Interviewer: The target is the putative Se/S carrier protein-like domain-containing protein from Eubacteriales.

Its sequence is: MEKVFYVLFNNHENGLKLNSKLKENGLQSMISPTPRSLSKCCGISLIVEENELDEVRRVVEENDIEIITIESIERDINPNRDRYC

The starting nanobody, numbered sequentially like the target, is: QVQLVESGGGLVQAGGSLRLSCAASGFLGNILAMAWFRRAPGKEREFVAAIYAGTDRTYYADSVKGRFTISRDHAKNTVSLQMNSLRPEDTAVYYCAASRVYRPRNTDEEDYKYWGQGTRVTVSA

Structure prediction before any mutation:
């Protein structure tokens, strides 16, 4: 089981700003629709790497970007990934 | 999944000092802030101090600024509250708390999901 970490936001502007700041700092991030298991409200989130979470938190705080939470989903390694949300 | 255990409470005379400690265990990678709150007899729980996990930036309630210092030991995953120049009105149960929310000031207890059981501090006149 592999964990995938999502950063959740209260608005799209904060998500886009954080994505840009993470890339400026050489950190991996990917804009993704928020998984339904993490939120009943549709929206965007960022996928980030577990081993970069210390730096992600630093960038969030240095740039004063509000986030609702950082959550993880365990990825089922059985092979039938859905390609669509 | 996060466990917090406070220690260091006790009885101290006014003007004295006491150091509280909070040991954190479990997965801490998504914790954005750790804080101390306190509840005095007959009062609501109130914010005391916070430290942000990514930068170690700190905030204090006005009533404790200049007297209390929050700090972290990253190697031991502990958060400490150094309390100096203690006053009888500092008498309370002190709680350690942790939050997965980032705000410029995480002073609202609703932002904190994880809580310790508390440690009692009594400041005598």
């Amino acid at each position: 089981m592999e964990k995938v970490f999502y950063v959740l936001f209260n608005n799209h502007e904060n998500g886009l700003k954080l994505n840009s700041k993470l890339k400026e700092n050489g950190l991996q991030s990917m804009i993704s629709p928020t998984p339904r298991s993490l939120s009943k409200c549709c929206g965007i989130s960022l996928i980030v790497e577990e081993n970069e979470l210390d730096e992600v938190r630093r960038v969030v705080e240095e740039n004063d970007i509000e986030i609702i939470t950082i959550e993880s989903i365990e990825r089922d390694i059985n092979p039938n990934r859905d390609r669509y949300c | 999944q996060v466990q917090l255990v406070e220690s260091g409470g006790g009885l101290v005379q006014a003007g004295g000092s006491l150091r509280l400690s909070c040991a954190a265990s479990g997965f801490l990678g998504n914790i954005l802030a750790m804080a101390w709150f306190r509840r005095a007899p007959g009062k609501e729980r109130e914010f005391v101090a916070a430290i942000y996990a990514g930068t170690d930036r700190t905030y204090y309630a006005d009533s404790v600024k200049g007297r209390f210092t929050i700090s972290r030991d990253h190697a031991k995953n502990t958060v400490s509250l150094q309390m100096n120049s203690l006053r009888p009105e500092d008498t309370a149960v002190y709680y350690c708390a942790a939050s997965r929310v980032y705000r410029p000031r995480n002073t609202d207890e609703e932002d904190y999901k994880y809580w310790g059981q508390g440690t009692r501090v009594t400041v005598s006149a």

Every structure and binding outcome here is computed, not measured. What does the binder variant Arg100→Gln/Tyr102→Phe/Arg105→Gly do?

Designer: Predicted binding is stronger, so it becomes the reference, the design that further mutations build on and are compared with. In CDR3, Gln100 trades arginine's salt bridge with target Glu71 for hydrogen bonds to the target's Thr69, Glu71 and Ile70 backbone. An amide, both donor and acceptor, plausibly suits that strand. Phe102 loses tyrosine's hydrogen bond to target Asp64 but stays against target Val60, Glu61, Asp64 and Ile65. Binder position 105 has no lasting contact either way, and no single mutation can take the credit.

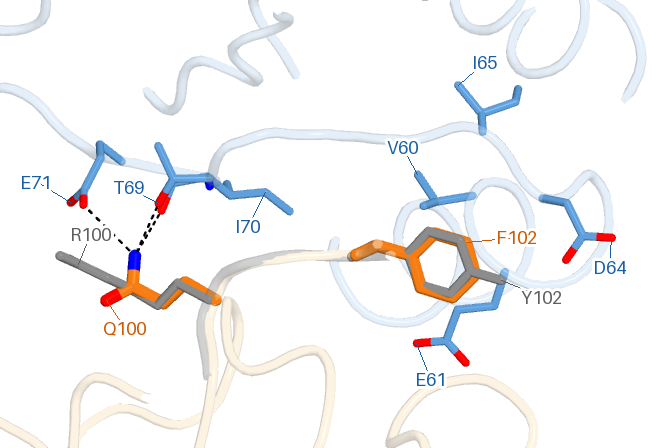
Tyr102→Phe/Arg100→Gln, with old side chains gray, new ones orange, and target residues including Val60, Asp64, Thr69 and Glu71 blue. Dashes in these pictures mark polar contacts in a single prediction; only those that persist from model to model count as bonds in the text.

Interviewer: What about Leu32→Ile/Thr55→Ser?

Designer: Predicted binding is weaker. Leu32 in CDR1 nestles among target Arg57, Glu61, Ile67 and Ile70, whereas isoleucine misses Glu61 and Ile70. Ser55 keeps threonine's hydrogen bonds to target Glu61, so the altered branching at 32 seems the likelier cause.

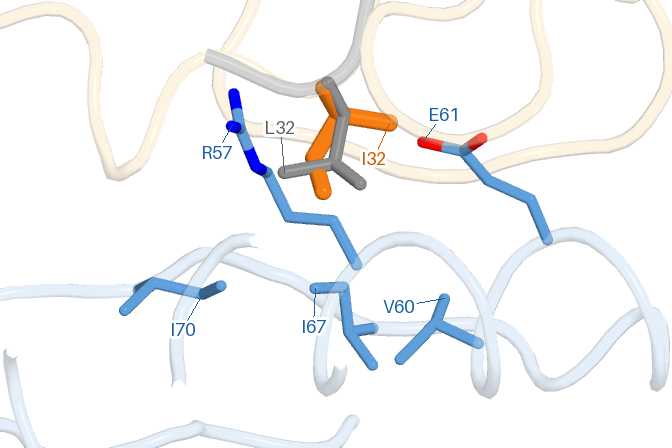
Leu32→Ile beside target Arg57, Glu61, Ile67 and Ile70.

Interviewer: And Phe102→Asp alone?

Designer: Predicted binding is far weaker, and the binder has no reliable placement. The lost ring lies against target Val60 and Ile65, with Glu61 and Asp64 alongside. Aspartate probably sacrifices that nonpolar contact while bringing negative charge close to those acids.

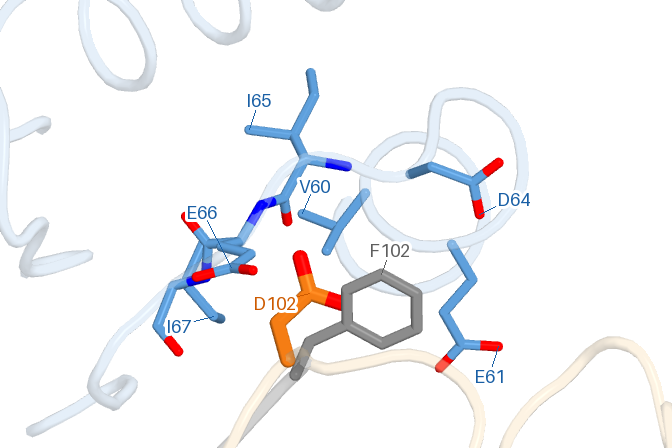
Phe102→Asp overlaid on the reference's pose, with target Val60, Glu61, Asp64 and Ile65.

Interviewer: How does Leu28→Lys/Arg57→Asp fare?

Designer: It gives much weaker predicted binding, with no trustworthy complex. The binder's own Arg57, in CDR2, forms a salt bridge with target Asp64 and a hydrogen bond to the target's Glu61 backbone, so reversing its charge could turn attraction into repulsion. Replacing Leu28, whose backbone bonds to the target's Arg57, may also contribute.

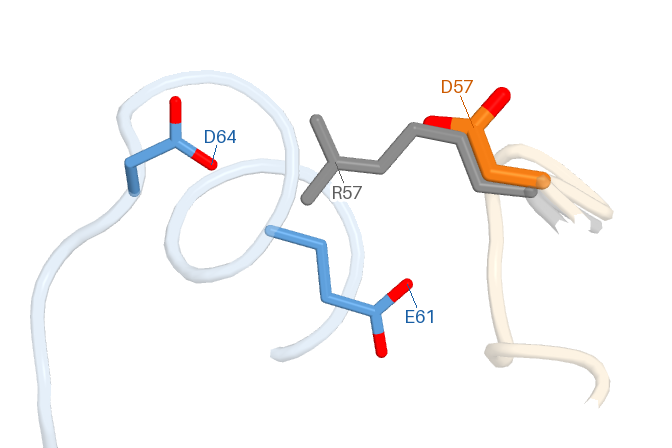
Binder Arg57→Asp near target Glu61 and Asp64.

Interviewer: What happens with Phe102→Asn/Arg103→Tyr?

Designer: Predicted binding becomes far weaker, and the binding geometry is uncertain. The variant removes both the ring at 102 and a positive side chain lying against target Glu66. Either loss could matter.

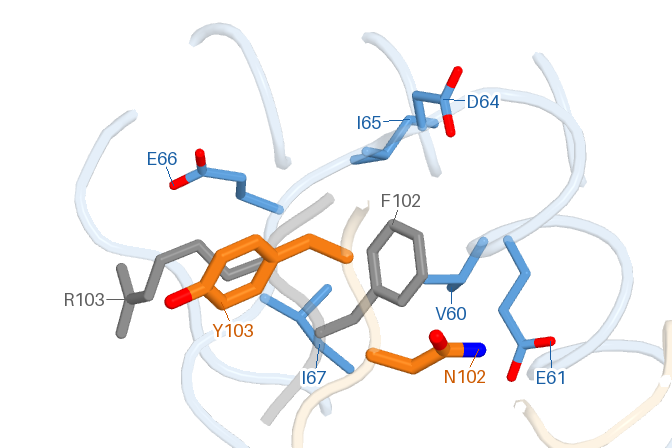
Phe102→Asn/Arg103→Tyr overlaid on the reference's pose, with target Val60, Ile65 and Glu66.

Interviewer: And Gly54→Leu/Phe102→Trp/Lys113→Gly?

Designer: Predicted binding is much weaker, without a dependable structure to explain it. Binder Gly54 hydrogen-bonds through its backbone to target Glu61, so leucine may crowd that helix, and tryptophan may be too large for the site at 102. Lys113 only grazes target Glu71 in the reference.

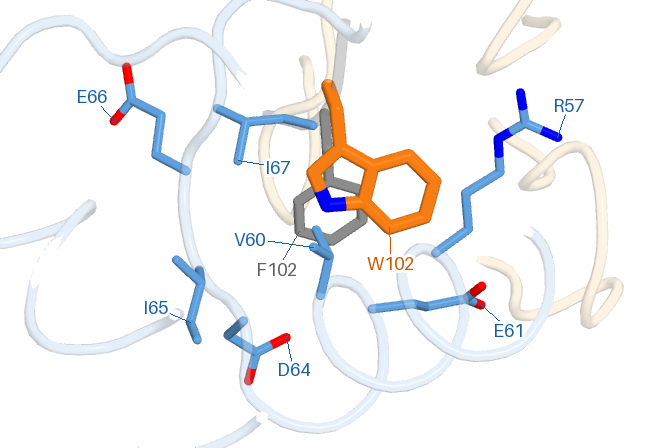
Phe102→Trp among target Arg57, Val60, Glu61 and Ile67.

Interviewer: What does Arg103→Lys do?

Designer: It makes predicted binding stronger and becomes the reference. Both side chains rest against target Glu66 and both are positive, so the contacts don't explain the gain.

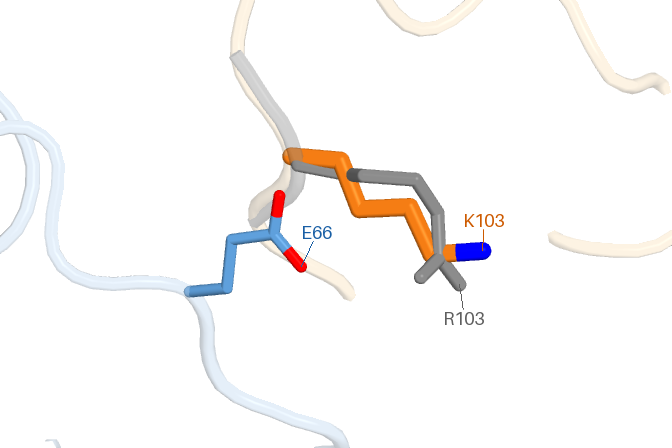
Arg103→Lys beside target Glu66.

Interviewer: How about Lys103→Asn/Pro104→Tyr?

Designer: Predicted binding is far weaker. Asn103 still meets target Glu66 but lacks a complementary charge, and Tyr104 gives up proline's contacts with target Asp64 and Glu66. Proline's rigidity may also help shape CDR3. Farther away, binder Tyr52 and Thr55 lose some contact with the target helix.

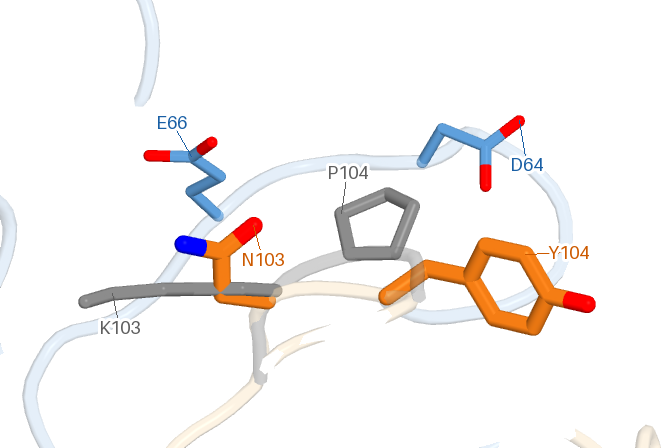
Lys103→Asn/Pro104→Tyr with target Asp64 and Glu66.

Interviewer: What comes of Gly29→Arg/Ile31→Val/Phe102→His?

Designer: Much weaker predicted binding. Arg29 adds contacts, including a salt bridge to target Asp54, and Val31 keeps the backbone bond to target Arg57. However, His102 loses target Ile65, and binder Pro104 slips off target Asp64. The smaller, more polar ring is a plausible culprit, though it isn't tested alone.

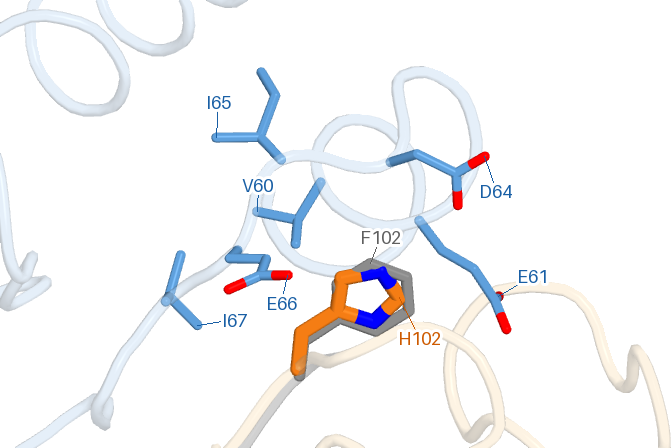
Phe102→His near target Val60, Glu61, Asp64 and Ile65.

Interviewer: And Leu32→Phe/Val101→Arg/Gly105→Arg?

Designer: Predicted binding is about the same, so the reference stays. Phe32 additionally reaches target Val60, Arg101 leans on target Ile68, and Arg105 finds no steady partner. Meanwhile, binder Gln100 loses part of its hold on the strand and Lys103 leaves target Glu66, so gains and losses may cancel.

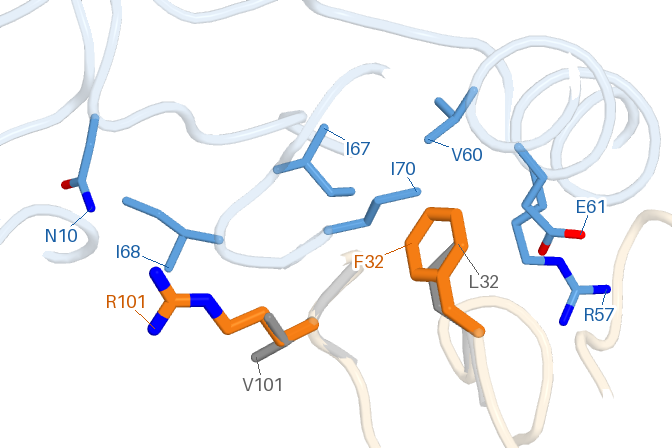
Leu32→Phe/Val101→Arg with target Val60, Ile67, Ile68 and Ile70.

Interviewer: What about Gly29→Arg/Ala33→Glu?

Designer: Predicted binding is stronger, and this is the new reference. Arg29 retains glycine's backbone bond to target Arg57, while its long side chain lies along target Leu53, forms a salt bridge with target Asp54 and hydrogen-bonds to the target's Glu50 backbone. Glu33 makes no lasting contact. That points to arginine complementing this acidic stretch of helix, although an indirect effect of Glu33 remains possible.

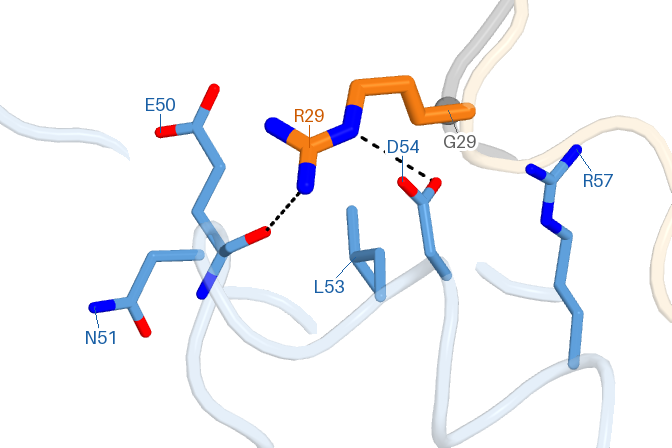
Gly29→Arg beside target Glu50, Leu53, Asp54 and Arg57.

Interviewer: How does the binder respond to Gly54→Arg?

Designer: With far weaker predicted binding. The arginine gains a salt bridge to target Asp54 and touches target Arg57, Arg58 and Glu61. Yet binder Phe27 comes away from target Phe5 and Leu53, and binder Leu28 loses its backbone bond to target Arg57. Bulk here seems to displace CDR1, costing more than the salt bridge brings.

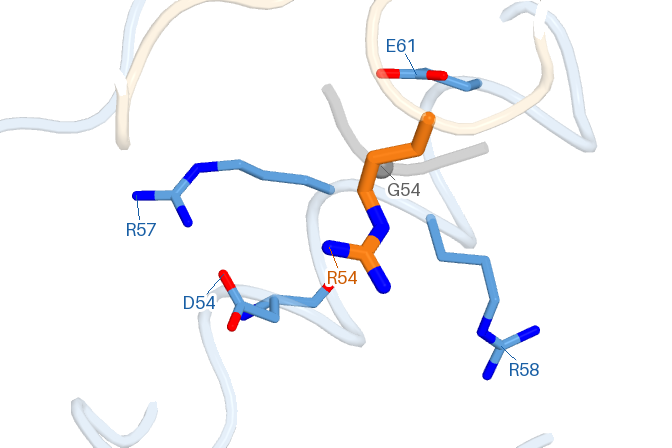
Binder Gly54→Arg among target Asp54, Arg57, Arg58 and Glu61.

Interviewer: And Phe27→His?

Designer: Predicted binding is much weaker. Phenylalanine covers the hydrophobic patch of target Phe5 and Leu53, while the more polar histidine finds no stable contact. Binder Leu28 and Arg29 also lose their backbone bonds to target Arg57, and Arg29 switches its salt bridge from target Asp54 to Glu50. Phe27 appears to anchor the loop.

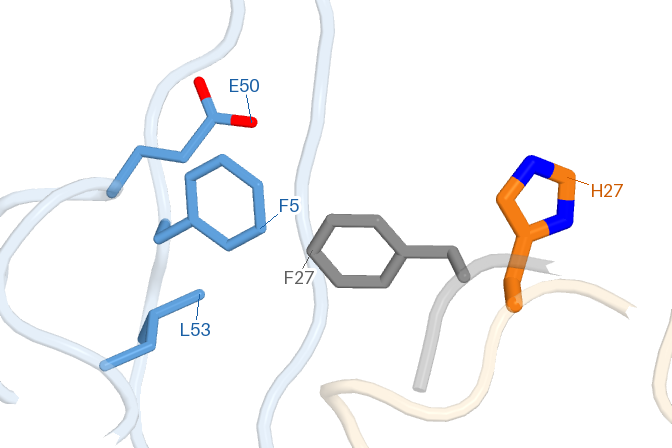
Phe27→His near target Phe5, Glu50 and Leu53.

Interviewer: What does Asn30→Tyr/Phe102→Met give?

Designer: Far weaker predicted binding, and no convincing arrangement of the complex. Asn30 touches target Ile70 and hydrogen-bonds to its backbone, which tyrosine may be unable to reproduce. Flexible methionine may also be a poor substitute for a flat ring, but the effects can't be separated.

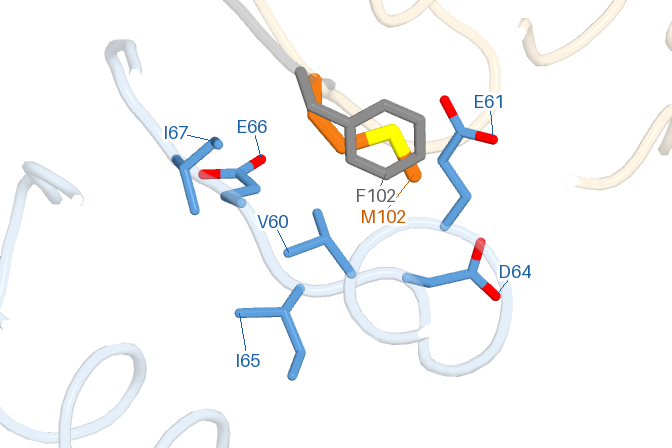
Phe102→Met with target Val60, Glu61, Ile65 and Ile67.

Interviewer: What is the effect of Arg29→Pro/Gly54→Ala?

Designer: The pair makes predicted binding weaker. Pro29 still touches target Leu53 and keeps the backbone bond to target Arg57, but it cannot supply the salt bridge to target Asp54 or the hydrogen bond to the target's Glu50 backbone. Binder Ala54 gains contact with target Arg57 and Arg58. Losing arginine's polar interactions could explain the decline, though the added methyl group at 54 may share responsibility.

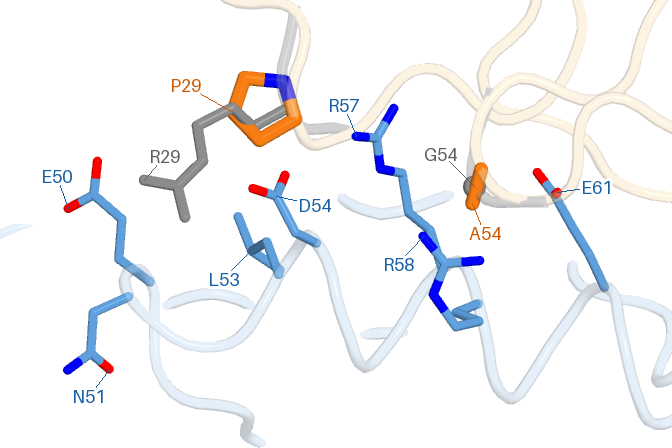
Arg29→Pro/Gly54→Ala with target Glu50, Leu53, Asp54, Arg57 and Arg58.

Interviewer: How about Arg29→Lys/Tyr52→Gly/Phe102→Arg?

Designer: Predicted binding is far weaker, with the binder's position unresolved. Lys29 preserves the charge, but Gly52 removes a ring resting on target Glu61, and Arg102 brings a charged group to the partly nonpolar site around target Val60 and Ile65. Any of these mutations could contribute.

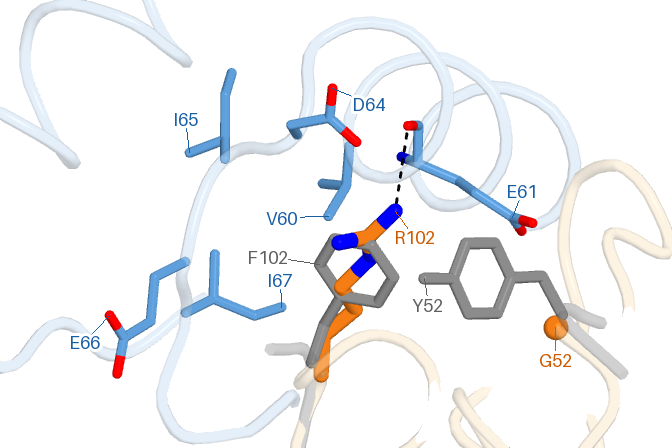
Phe102→Arg/Tyr52→Gly near target Val60, Glu61, Asp64 and Ile65.

Interviewer: And Tyr52→Phe/Gln100→Met/Phe102→His?

Designer: This variant has much weaker predicted binding. Phe52 stays against target Glu61. Met100 still touches target Thr69 but makes none of glutamine's hydrogen bonds to the strand. His102 loses target Asp64 and Ile65, and binder Pro104 parts from target Glu66. The lost contacts suggest that positions 100 and 102 matter more here than the missing hydroxyl at 52.

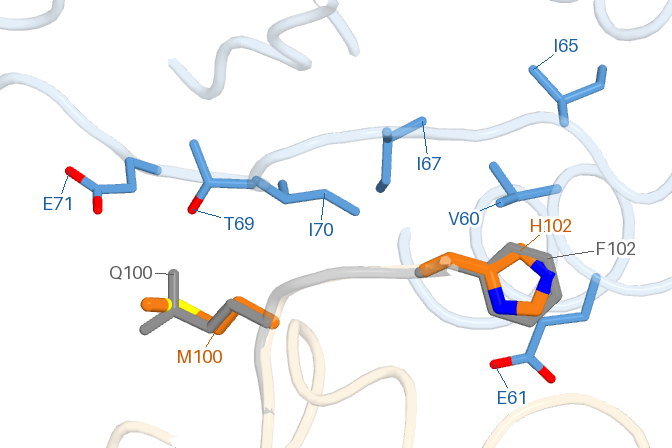
Phe102→His/Gln100→Met with target Val60, Ile65, Thr69, Ile70 and Glu71.

Interviewer: What happens with Phe27→Ile/Gly54→Ala?

Designer: Predicted binding is weaker. Isoleucine is hydrophobic, yet it doesn't hold on to target Phe5 and Leu53, which suggests that the patch needs the reach or flat shape of phenylalanine. Ala54 adds contacts with target Arg57 and Arg58, while binder Arg29 swaps target Asp54 for Glu50 as its salt-bridge partner and binder Leu32 leaves target Ile70. Either mutation could be shifting CDR1.

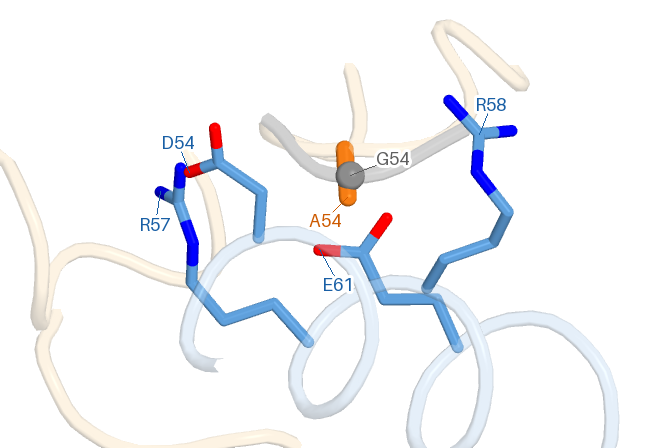
Binder Gly54→Ala beside target Asp54, Arg57, Arg58 and Glu61.

Interviewer: How does Leu32→Val/Ala53→Phe/Val101→Glu fare?

Designer: Its predicted binding is far weaker, and the modelled complex is too uncertain to show why. Valine may be too short to match leucine's contacts at 32. Binder Ala53 only brushes target Arg57 and Glu61, but a phenylalanine there could crowd the helix. Glu101 also adds negative charge near an already acidic surface.

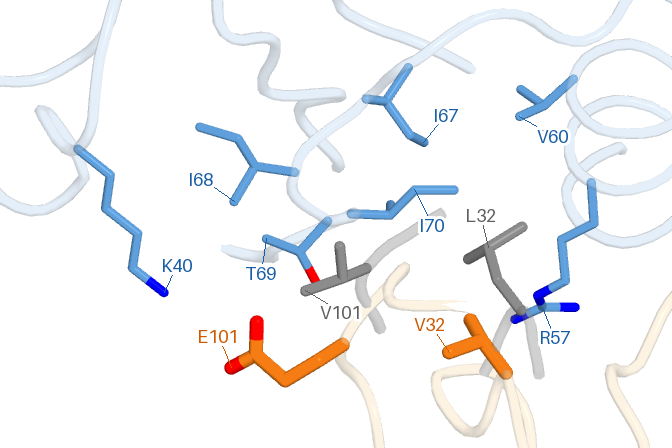
Leu32→Val/Val101→Glu with target Arg57, Ile67, Ile68 and Ile70.

Interviewer: Which design comes out best overall?

Designer: The one carrying Gly29→Arg/Ala33→Glu/Arg100→Gln/Tyr102→Phe/Arg103→Lys/Arg105→Gly. Its predicted binding is far stronger than the starting nanobody's, and its interface is modelled with confidence.

Its sequence is: QVQLVESGGGLVQAGGSLRLSCAASGFLRNILEMAWFRRAPGKEREFVAAIYAGTDRTYYADSVKGRFTISRDHAKNTVSLQMNSLRPEDTAVYYCAASQVFKPGNTDEEDYKYWGQGTRVTVSA

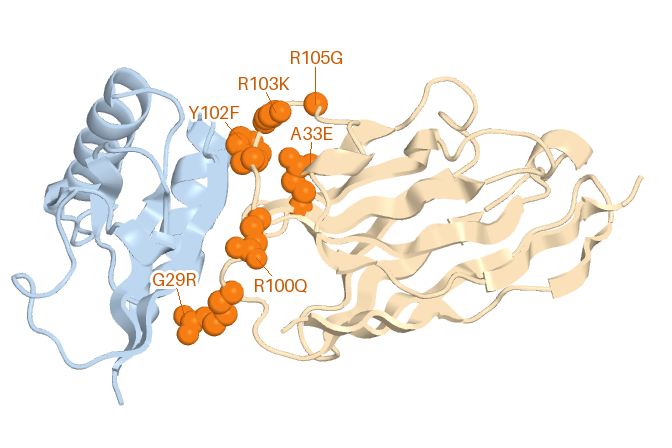
The whole final complex, with the target pale blue, the binder pale orange and the side chains that differ from the start as orange spheres.

Interviewer: So what does this target want from a binder?

Designer: The predictions favor well-fitted nonpolar anchors: binder Phe27 on target Phe5 and Leu53, and binder Phe102 against target Val60 and Ile65, with its backbone bonded to target Ile67. Binder position 32 suits leucine, or perhaps phenylalanine, which reach target Ile67 and Ile70 together.

Around these anchors, they favor positive side chains facing the target's acids, with binder Arg29, Arg57 and Lys103 meeting target Asp54, Asp64 and Glu66, respectively. The binder's amides, Asn30 and Gln100, hydrogen-bond to the target strand, and its Pro104 rests on the adjoining loop. Backbone bonds run from CDR1 to target Arg57 and from CDR2 to target Glu61, where glycine fares best at binder position 54.

The clearest things to avoid in the binder, each shown by a single mutation, are histidine at 27, arginine at 54 and aspartate at 102. The combined variants also argue, less directly, against other replacements for Phe102, β-branched residues at 32 and an acid at 57. A new salt bridge seems to help predicted binding only when the anchors stay in place.